# An antibody Fv against ferrous iron transport protein A

The starting design is an antibody Fv that lies along a strand and across a neighbouring helix of ferrous iron transport protein A from Calditrichota. Every structure and every verdict on binding here comes from computation, not experiment.

Target sequence: METRKRLTELLPGDQAIISKIEFADGETVRLRDLGLNEGIPVRVVRYAPLGDPIEIKFRGFYLSMRKAIARHVLVAESEKAADEVTAL

Starting design: VH: QVQLQESGPGLVQPSQSLSITCTVSGFPLKDFFFHWVRQSPGKGLEWLGVIAQYDITLYNAAFISRLSISKDNSKSQVFFKMNSLQTNDTAIYFCVRDQEGLIVLAYWGQGTLVTVSA VL: DVLMTQTPLSLPVSLGDQASISCRSSQTLVKRNGNNGLEWYLQKPGQSPKLLIYKASNRQSGVPDRFSGSGSGTDFTLKISRVEAADLGVYYCFQTNQSPWTFGGGTKLEIK

Predicted starting complex, target first:
Amino acid sequence: METRKRLTELLPGDQAIISKIEFADGETVRLRDLGLNEGIPVRVVRYAPLGDPIEIKFRGFYLSMRKAIARHVLVAESEKAADEVTAL
Amino acid sequence: QVQLQESGPGLVQPSQSLSITCTVSGFPLKDFFFHWVRQSPGKGLEWLGVIAQYDITLYNAAFISRLSISKDNSKSQVFFKMNSLQTNDTAIYFCVRDQEGLIVLAYWGQGTLVTVSA
Amino acid sequence: DVLMTQTPLSLPVSLGDQASISCRSSQTLVKRNGNNGLEWYLQKPGQSPKLLIYKASNRQSGVPDRFSGSGSGTDFTLKISRVEAADLGVYYCFQTNQSPWTFGGGTKLEIK
């Protein structure tokens, strides 16, 4: 329950709920514009052959991002299927 | 002042790959999201995907297996690649800049017609 | 997929008339933040679509105030209070609430 992980610590097939999105001083990434918010379930689909980028499924989209960005997304483990909570 | 211009092959044979380059001017590429949208007589307007900051990309799930969107900030270019084209992929393909702070299709290129025919 | 149904398919008008175009969605477009993920676009002949309205009722900069959007949930309306020749073309609604984001089939505004 209480263990937070970075998105990059999940393996293909793992599911989680976004708990927090953090970035270093002064940097802003418009992830909320894409609907990537706290409370949204995600599933790791795969890592590219060289281990980067990570591909996730959320809200019915497939999203690809580099691990350097994904490490700022904190998640909590979830047993829910991503499809059960794809509503916006 | 804000300009987007798509450049594509025009004619493509079935099963081939499609590559389109969107050249932008009037603004720094890295600060904005770029969508790809197509328009065909059979399916009308379809949203295909978006590339955001740090090359974060979102894809319409129907196209994920064959679509790749990328960009080169130094060249002010956004790239669209789609594999395994069929005749129902015939459409006008648009490069579209998002409006800051919103997910809206604010600035459209003129579009490039891609015809898929044997 | 969210189905976006526009009516009428064709709307003949005289210049100076009021026009009203309907867009209905198969699922609610109310986002978690309370905004409606609904936009309106005009495509004039031979041109690319142009954004008119976002969040169901907000006019894009440069769009005349004779255009107004209304509605919430699944029922949305675009009104043009006094149609001008520059308003002729095909109007599309577009939803950004659920994946994939989808367009309506269009409504052609044309002269009687």
């Amino acid at each position: 329950m209480e263990t937070r992980k970075r998105l990059t610590e999940l393996l293909p097939g793992d599911q989680a709920i976004i708990s927090k999105i953090e970035f270093a001083d002064g940097e802003t990434v418009r992830l909320r514009d894409l609907g990537l918010n706290e409370g949204i379930p995600v599933r790791v689909v795969r890592y590219a052959p060289l281990g980067d980028p990570i591909e996730i499924k959320f809200r019915g989209f497939y999203l690809s991002m580099r691990k350097a960005i994904a490490r700022h997304v904190l998640v909590a483990e979830s047993e829910k299927a991503a499809d059960e909570v794809t509503a916006l | 002042q804000v300009q987007l211009q798509e450049s594509g092959p025009g004619l493509v044979q079935p099963s081939q790959s499609l590559s389109i380059t969107c050249t932008v001017s009037g603004f720094p590429l890295k600060d904005f999201f770029f969508h790809w949208v197509r328009q065909s007589p059979g399916k009308g307007l379809e949203w295909l995907g978006v590339i955001a900051q740090y090359d974060i990309t979102l894809y319409n799930a129907a196209f994920i297996s064959r679509l790749s969107i990328s960009k080169d900030n130094s060249k002010s270019q956004v790239f669209f690649k789609m594999n395994s084209l069929q005749t129902n992929d015939t459409a006008i393909y648009f490069c579209v800049r998002d409006q800051e702070g919103l997910i809206v299709l604010a600035y459209w290129g003129q579009g490039t017609l891609v015809t898929v025919s044997a | 997929d969210v189905l976006m149904t526009q009516t009428p398919l064709s709307l003949p008008v005289s210049l100076g008339d009021q026009a009203s175009i309907s867009c209905r969605s198969s699922q609610t477009l109310v986002k978690r933040n309370g905004n409606n993920g609904l936009e309106w676009y005009l495509q004039k002949p031979g041109q690319s679509p142009k954004l008119l309205i976002y969040k169901a009722s907000n006019r894009q900069s440069g769009v005349p105030d004779r255009f107004s959007g209304s509605g919430s949930g699944t029922d949305f309306t675009l009104k043009i209070s006094r149609v001008e020749a520059a308003d002729l073309g095909v109007y599309y609604c577009f939803q950004t609430n659920q994946s994939p984001w989808t367009f309506g089939g269009g409504t052609k505004l044309e002269i009687k």

Numbering runs sequentially along each chain, and antibody residues are marked heavy or light. In CDR-H2, heavy Thr57 and Tyr59 pair backbone to backbone with target Ser64 and Tyr62. Between them, heavy Leu58 rests on a hydrophobic patch of target Leu34, Phe58, Phe61 and Leu63. On the helix, target Arg30 meets heavy Phe33 and Gln53 and forms a salt bridge with heavy Asp98. CDR-L3 covers target Gly60 and Phe61.

## CDR-H2 and its neighbours

Q: Heavy Thr57 shares a backbone hydrogen bond with target Ser64. What does heavy T57P do?

A: It is predicted to impair binding severely, and the starting design remains the incumbent, the best design so far. The variant has no reliable placement on the target. Proline lacks an amide hydrogen and restricts the backbone, so it probably disrupts the strand pairing.

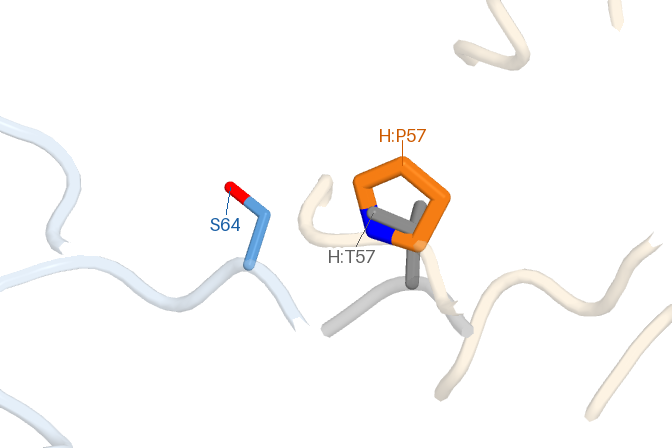
Heavy T57P, laid onto the earlier design's pose beside target Ser64, with the old side chain gray, the new one orange and the target blue. Dashes in these pictures mark polar contacts in a single prediction; the text goes by what most predictions agree on, which may be fewer bonds.

Q: Heavy Phe32 grazes target Arg30, while heavy Gln53 lies against target Val29 and Arg30 and hydrogen-bonds to the Arg30 backbone. How does heavy F32E + Q53Y fare?

A: A large loss of binding is predicted, and the pair is dropped. No dependable pose emerges, so contacts cannot explain it. Tyrosine may crowd the helix, or losing phenylalanine may unsettle CDR-H1, but neither mutation can be singled out.

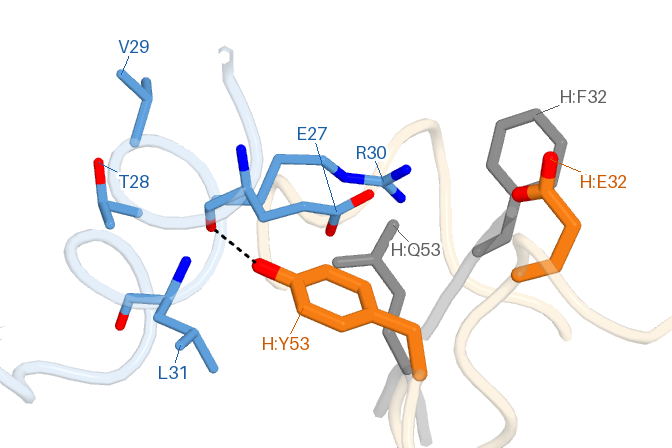
Heavy F32E + Q53Y with target Glu27, Thr28, Val29, Arg30 and Leu31.

## CDR-L3 and the strand edge

Q: Light Ser99 touches target Gly60 and Phe61 and hydrogen-bonds to the Gly60 backbone. What follows from light S99G?

A: This mutation is predicted to improve binding, and the variant becomes the incumbent. Light Gly99 makes a backbone-to-backbone hydrogen bond with target Arg59. Elsewhere, light Arg32 gains a hydrogen bond to the backbone of target Glu38, while heavy Leu58 leaves target Phe58. Having no side chain probably lets CDR-L3 fit more closely against the target's loop.

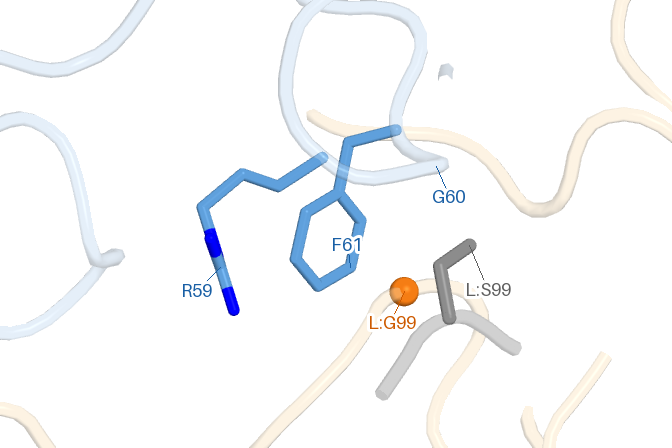
Light S99G beside target Arg59, Gly60 and Phe61.

Q: Heavy Thr57 still pairs with target Ser64. What happens with heavy T57I?

A: Predicted binding hardly moves, so threonine stays. Isoleucine keeps the backbone bond, though heavy Ile64 loses a contact with target Glu55. Together with the proline result, this suggests that the position needs a backbone able to pair more than it needs a hydroxyl.

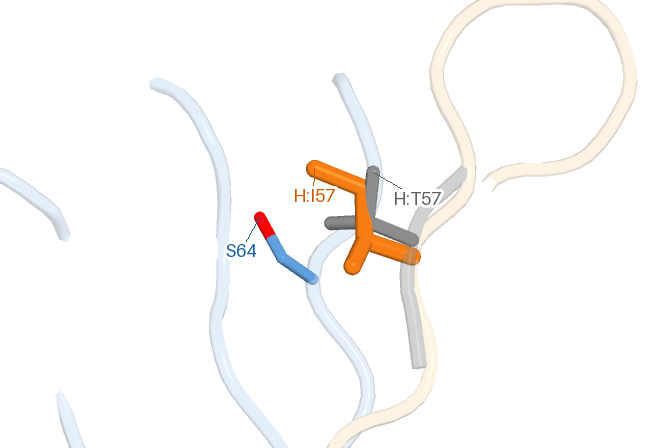
Heavy T57I next to target Ser64.

Q: Light Gln98 only brushes target Arg59. Does light Q98L matter?

A: It leaves predicted binding about level and is not kept. Leucine makes only glancing contact with target Arg59 and Phe61, probably burying too little surface to count.

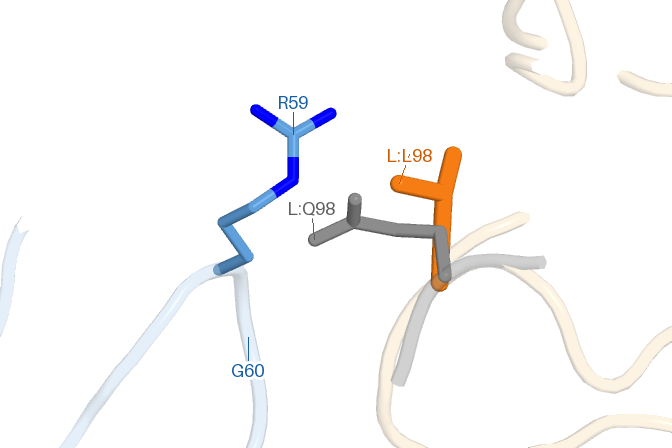
Light Q98L near target Arg59 and Gly60.

Q: Heavy Phe33 rests on target Arg30 and Leu34, and light Gly99 bonds to the backbone of target Arg59. What comes of heavy F33Y + light G99D?

A: The pair is predicted to impair binding, and the incumbent stands. Heavy Tyr33 touches and hydrogen-bonds to target Arg30 and Asp33. Light Asp99 lies against target Arg59, Gly60 and Phe61, trading the Arg59 backbone bond for a bond to the Gly60 backbone.

CDR-H2 also rearranges its contacts. Heavy Gln53, Tyr54 and Ile56 gain interactions with target Arg30, but heavy Tyr54 leaves target Ile69, and heavy Ile56 leaves target Leu63 and Met65. The new polar contacts may not repay the lost hydrophobic packing, though this variant alone cannot divide the blame.

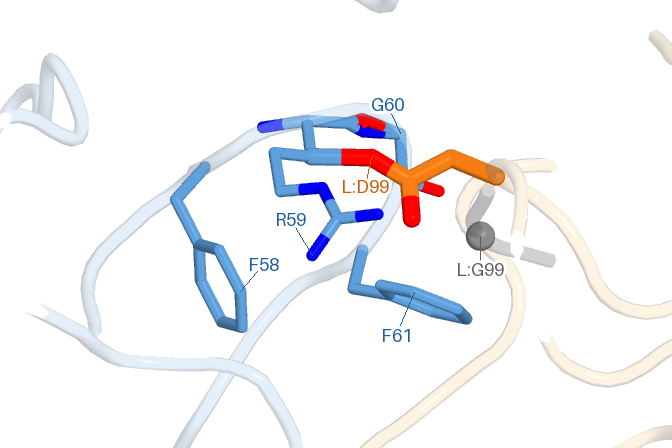
Light G99D in the paired variant, with target Phe58, Arg59, Gly60 and Phe61.

Q: In the incumbent, light Gly99 retains its backbone bond with target Arg59. What does light G99D do alone?

A: By itself it is predicted to impair binding greatly, so glycine stays. There is no trustworthy pose to inspect. Aspartate may be too large or too costly to bury against this loop, despite the nearby arginine. It probably drove the previous loss too, which heavy Tyr33 may have softened.

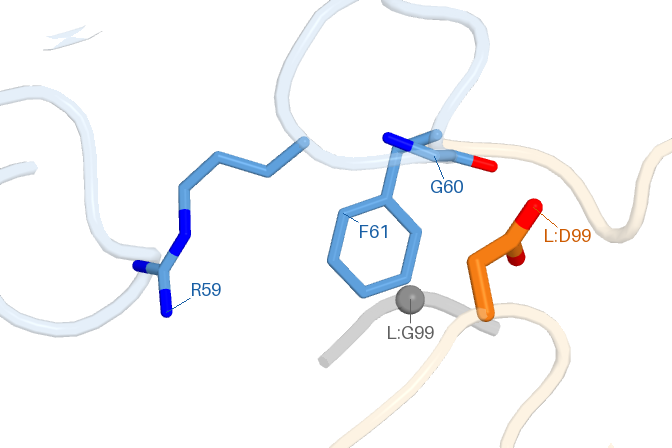
Light G99D alone, with target Arg59, Gly60 and Phe61.

## The hydrophobic patch and its borders

Q: Heavy Ile56 contacts target Leu31, Leu63, Met65 and Ile69, and heavy Asp98 forms a salt bridge with target Arg30. What is the effect of heavy I56V + D98N?

A: Binding is predicted to stay much the same, and neither mutation is carried forward. Heavy Val56 keeps those neighbours except target Ile69, heavy Asn98 has no stable target contact, and heavy Leu58 regains target Phe58. The salt bridge may be worth little once the cost of shedding water is paid, although the changes could also offset each other.

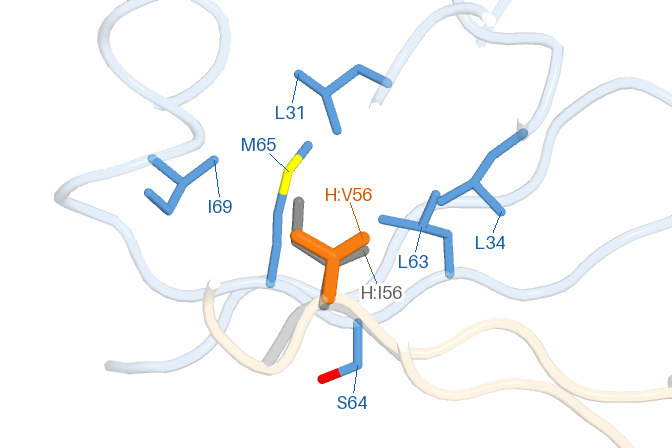
Heavy I56V among target Leu31, Leu34, Leu63, Ser64, Met65 and Ile69.

Q: Light Gly99 meets target Arg59 backbone to backbone. How does light G99N, with an uncharged side chain, fare?

A: Asparagine is predicted to impair binding sharply and is discarded. It touches target Phe61 but loses the backbone bond, and light Arg32 ends up near the like charge of target Arg59. Heavy Trp47 loses target Phe61, while heavy Tyr59 and Ala61 lose their backbone bond and packing, respectively, with target Tyr62. Since aspartate and asparagine both do badly, size or backbone shape is a likelier cause than charge.

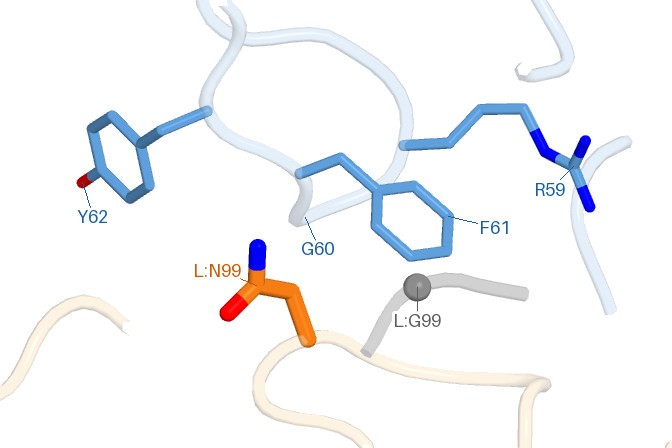
Light G99N with target Arg59, Gly60, Phe61 and Tyr62.

Q: Heavy Ile103, in CDR-H3, leans on target Asp33. What does heavy I103L change?

A: Predicted binding is essentially unchanged, and isoleucine remains. Leucine reaches target Leu34 as well as Asp33, but these similar side chains seem to serve equally well.

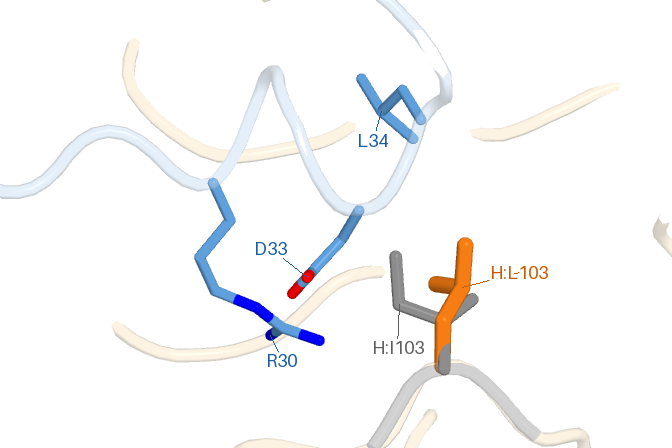
Heavy I103L beside target Arg30, Asp33 and Leu34.

## The helix around target Arg30

Q: In the incumbent, heavy Gln53 lies against target Arg30. What happens with heavy Q53E?

A: Glutamate is predicted to improve binding and joins light S99G in the incumbent. It hydrogen-bonds to the backbone of target Arg30. Heavy Leu58 regains target Phe58, light Trp101 reaches target Leu34, and heavy Ile64 loses target Glu55. A negative charge with glutamine's shape plausibly suits the arginine, though no salt bridge between them appears in this variant.

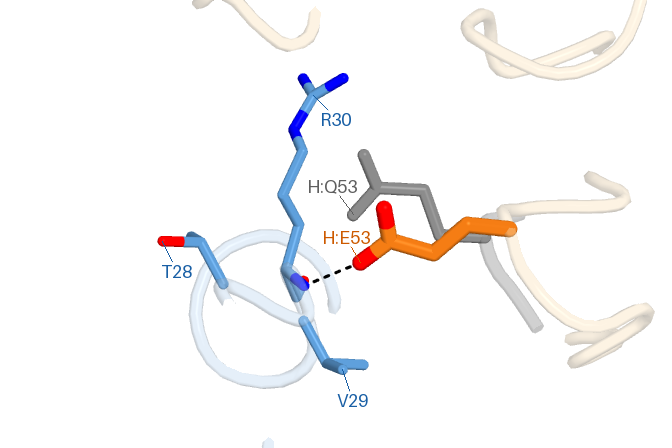
Heavy Q53E with target Thr28, Val29 and Arg30.

Q: Heavy Phe33 covers target Arg30 and Leu34, while light Gln98 skims target Arg59. How does heavy F33A + light Q98G turn out?

A: Together they are predicted to improve binding, and both enter the incumbent. Heavy Ala33 scarcely reaches target Arg30, and light Gly98 only grazes target Arg59 and Phe61. Heavy Tyr54 gains target Gly26 and loses Ile69, and heavy Ile56 loses target Leu63. These contacts do not explain the gain. Smaller residues may let the loops settle better, but neither mutation can take the credit alone.

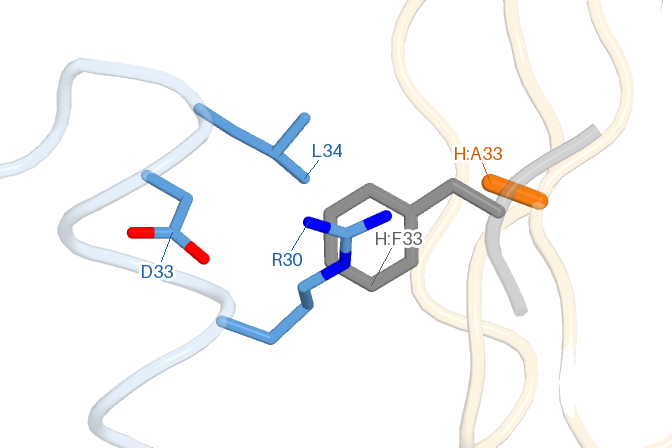
Heavy F33A facing target Arg30, Asp33 and Leu34.

Q: Heavy Gly101 makes only faint contact with target Arg30. What does heavy G101S bring?

A: The prediction shows no appreciable change in binding, so glycine is retained. Serine brushes target Arg30 and Asp33, apparently too lightly to matter.

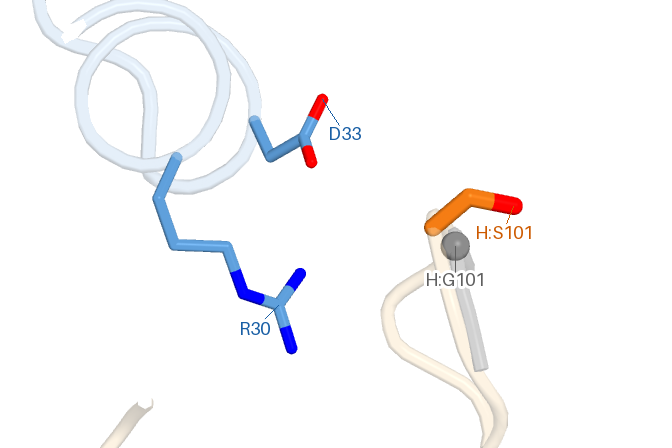
Heavy G101S near target Arg30 and Asp33.

Q: Heavy Tyr54 sits on target Gly26 and Glu27, and light Pro100 on target Gly60. What results from heavy Y54V + light P100L?

A: This variant is predicted to impair binding and is set aside. Heavy Val54 touches target Glu27 and Arg30, while light Leu100 contacts target Phe61 and pairs with the Arg59 backbone. Heavy Asp55 and Ile56 gain packing against target Arg66 and Leu63, respectively. The added contacts do not account for the loss, which may reflect the missing aromatic ring, the missing stiffness of proline, or both.

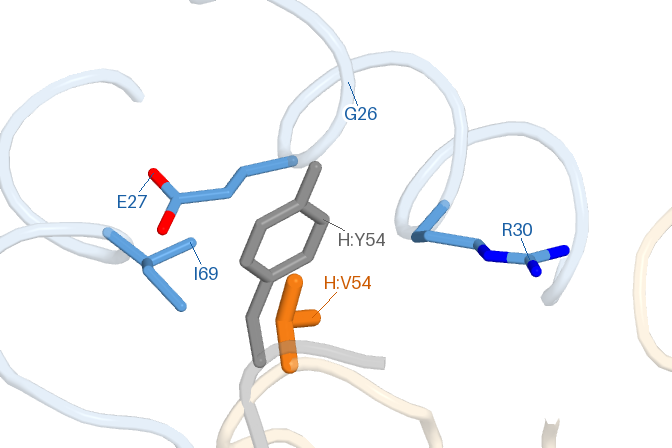
Heavy Y54V with target Gly26, Glu27, Arg30 and Ile69.

Q: Heavy Glu53 now rests against target Arg30 and forms a salt bridge with it. What does heavy E53W do?

A: Tryptophan is predicted to impair binding, so glutamate stays. The ring lies on target Arg30 and Leu34 with no salt bridge. Heavy Tyr54 trades target Gly26 for Ile69 and a hydrogen bond to Glu27, while heavy Ile56 trades target Leu31 and Ile69 for Leu63. Lost charge pairing and added bulk are the likely causes, and bulk would also fit the earlier variant carrying heavy Q53Y.

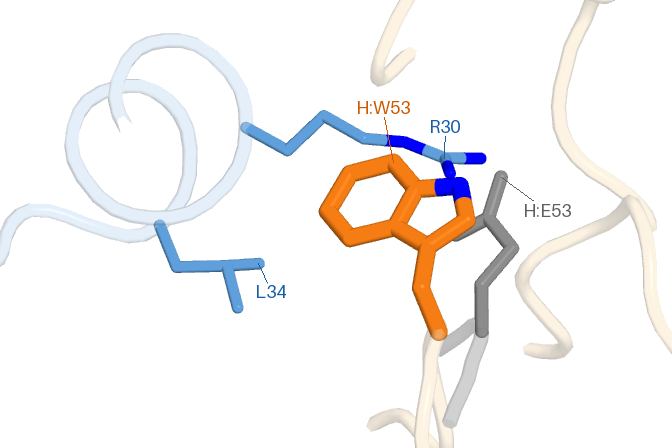
Heavy E53W against target Arg30 and Leu34.

Q: Heavy Val50 only just reaches target Leu34. How does heavy V50L compare?

A: Predicted binding is about equal, and the incumbent holds. Leucine packs against target Leu34, but the added contact seems to bring no net benefit.

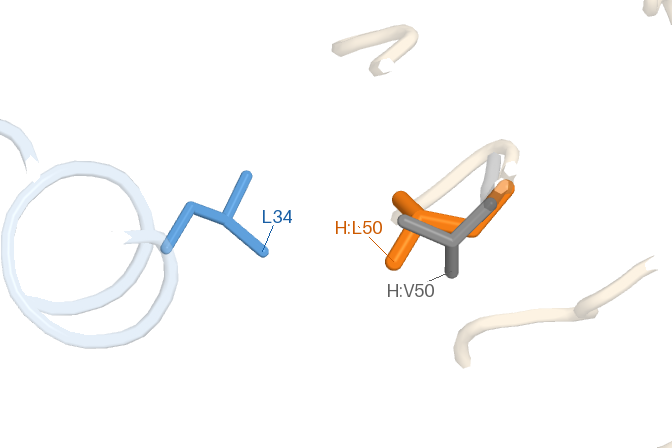
Heavy V50L beside target Leu34.

## The whole interface

The best design carries heavy F33A + Q53E and light Q98G + S99G. Together these are predicted to improve binding greatly over the start, and the interface is modelled with confidence.

Final design: VH: QVQLQESGPGLVQPSQSLSITCTVSGFPLKDFAFHWVRQSPGKGLEWLGVIAEYDITLYNAAFISRLSISKDNSKSQVFFKMNSLQTNDTAIYFCVRDQEGLIVLAYWGQGTLVTVSA VL: DVLMTQTPLSLPVSLGDQASISCRSSQTLVKRNGNNGLEWYLQKPGQSPKLLIYKASNRQSGVPDRFSGSGSGTDFTLKISRVEAADLGVYYCFQTNGGPWTFGGGTKLEIK

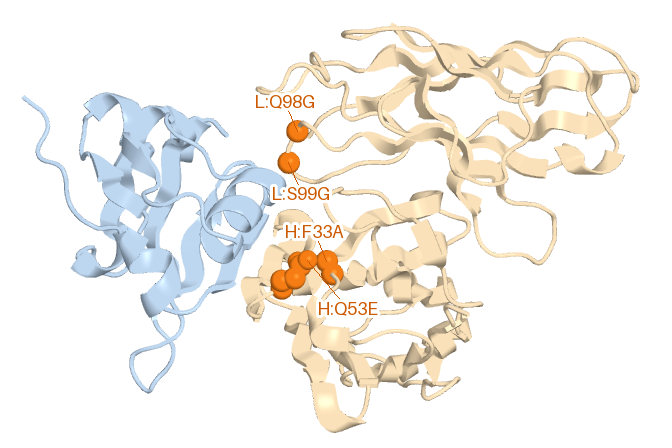
The final complex, with the target pale blue, the binder pale orange and the side chains that differ from the start as orange spheres.

The predictions favor a binder that pairs with the target's strand, using the backbones of heavy Thr57, Tyr59 and Ala61 against target Ser64, Tyr62 and the adjoining Gly60. Threonine or isoleucine serves at heavy 57. Hydrophobic side chains cover the surface alongside: heavy Leu58, heavy Trp47 and light Trp101 gather around target Phe61, and heavy Ile56 meets target Leu31 and Ile69.

At the helix, they favor glutamate at heavy 53, facing target Arg30. Heavy Asp98 also pairs with that arginine but appears replaceable, and heavy Asp55 pairs with target Arg66, a bridge whose worth is untested. At the target's Arg59 loop, glycine is the best residue tried at light 99, although in the final model the backbone bond to Arg59 comes from light Asn97. Small residues at heavy 33 and light 98 are favored as a pair.

The predictions argue against proline at heavy 57, aspartate or asparagine at light 99, a bulky aromatic at heavy 53, and the combination heavy Y54V + light P100L. Extra contacts alone bring no reliable gain, and room for the backbones to meet appears to matter more.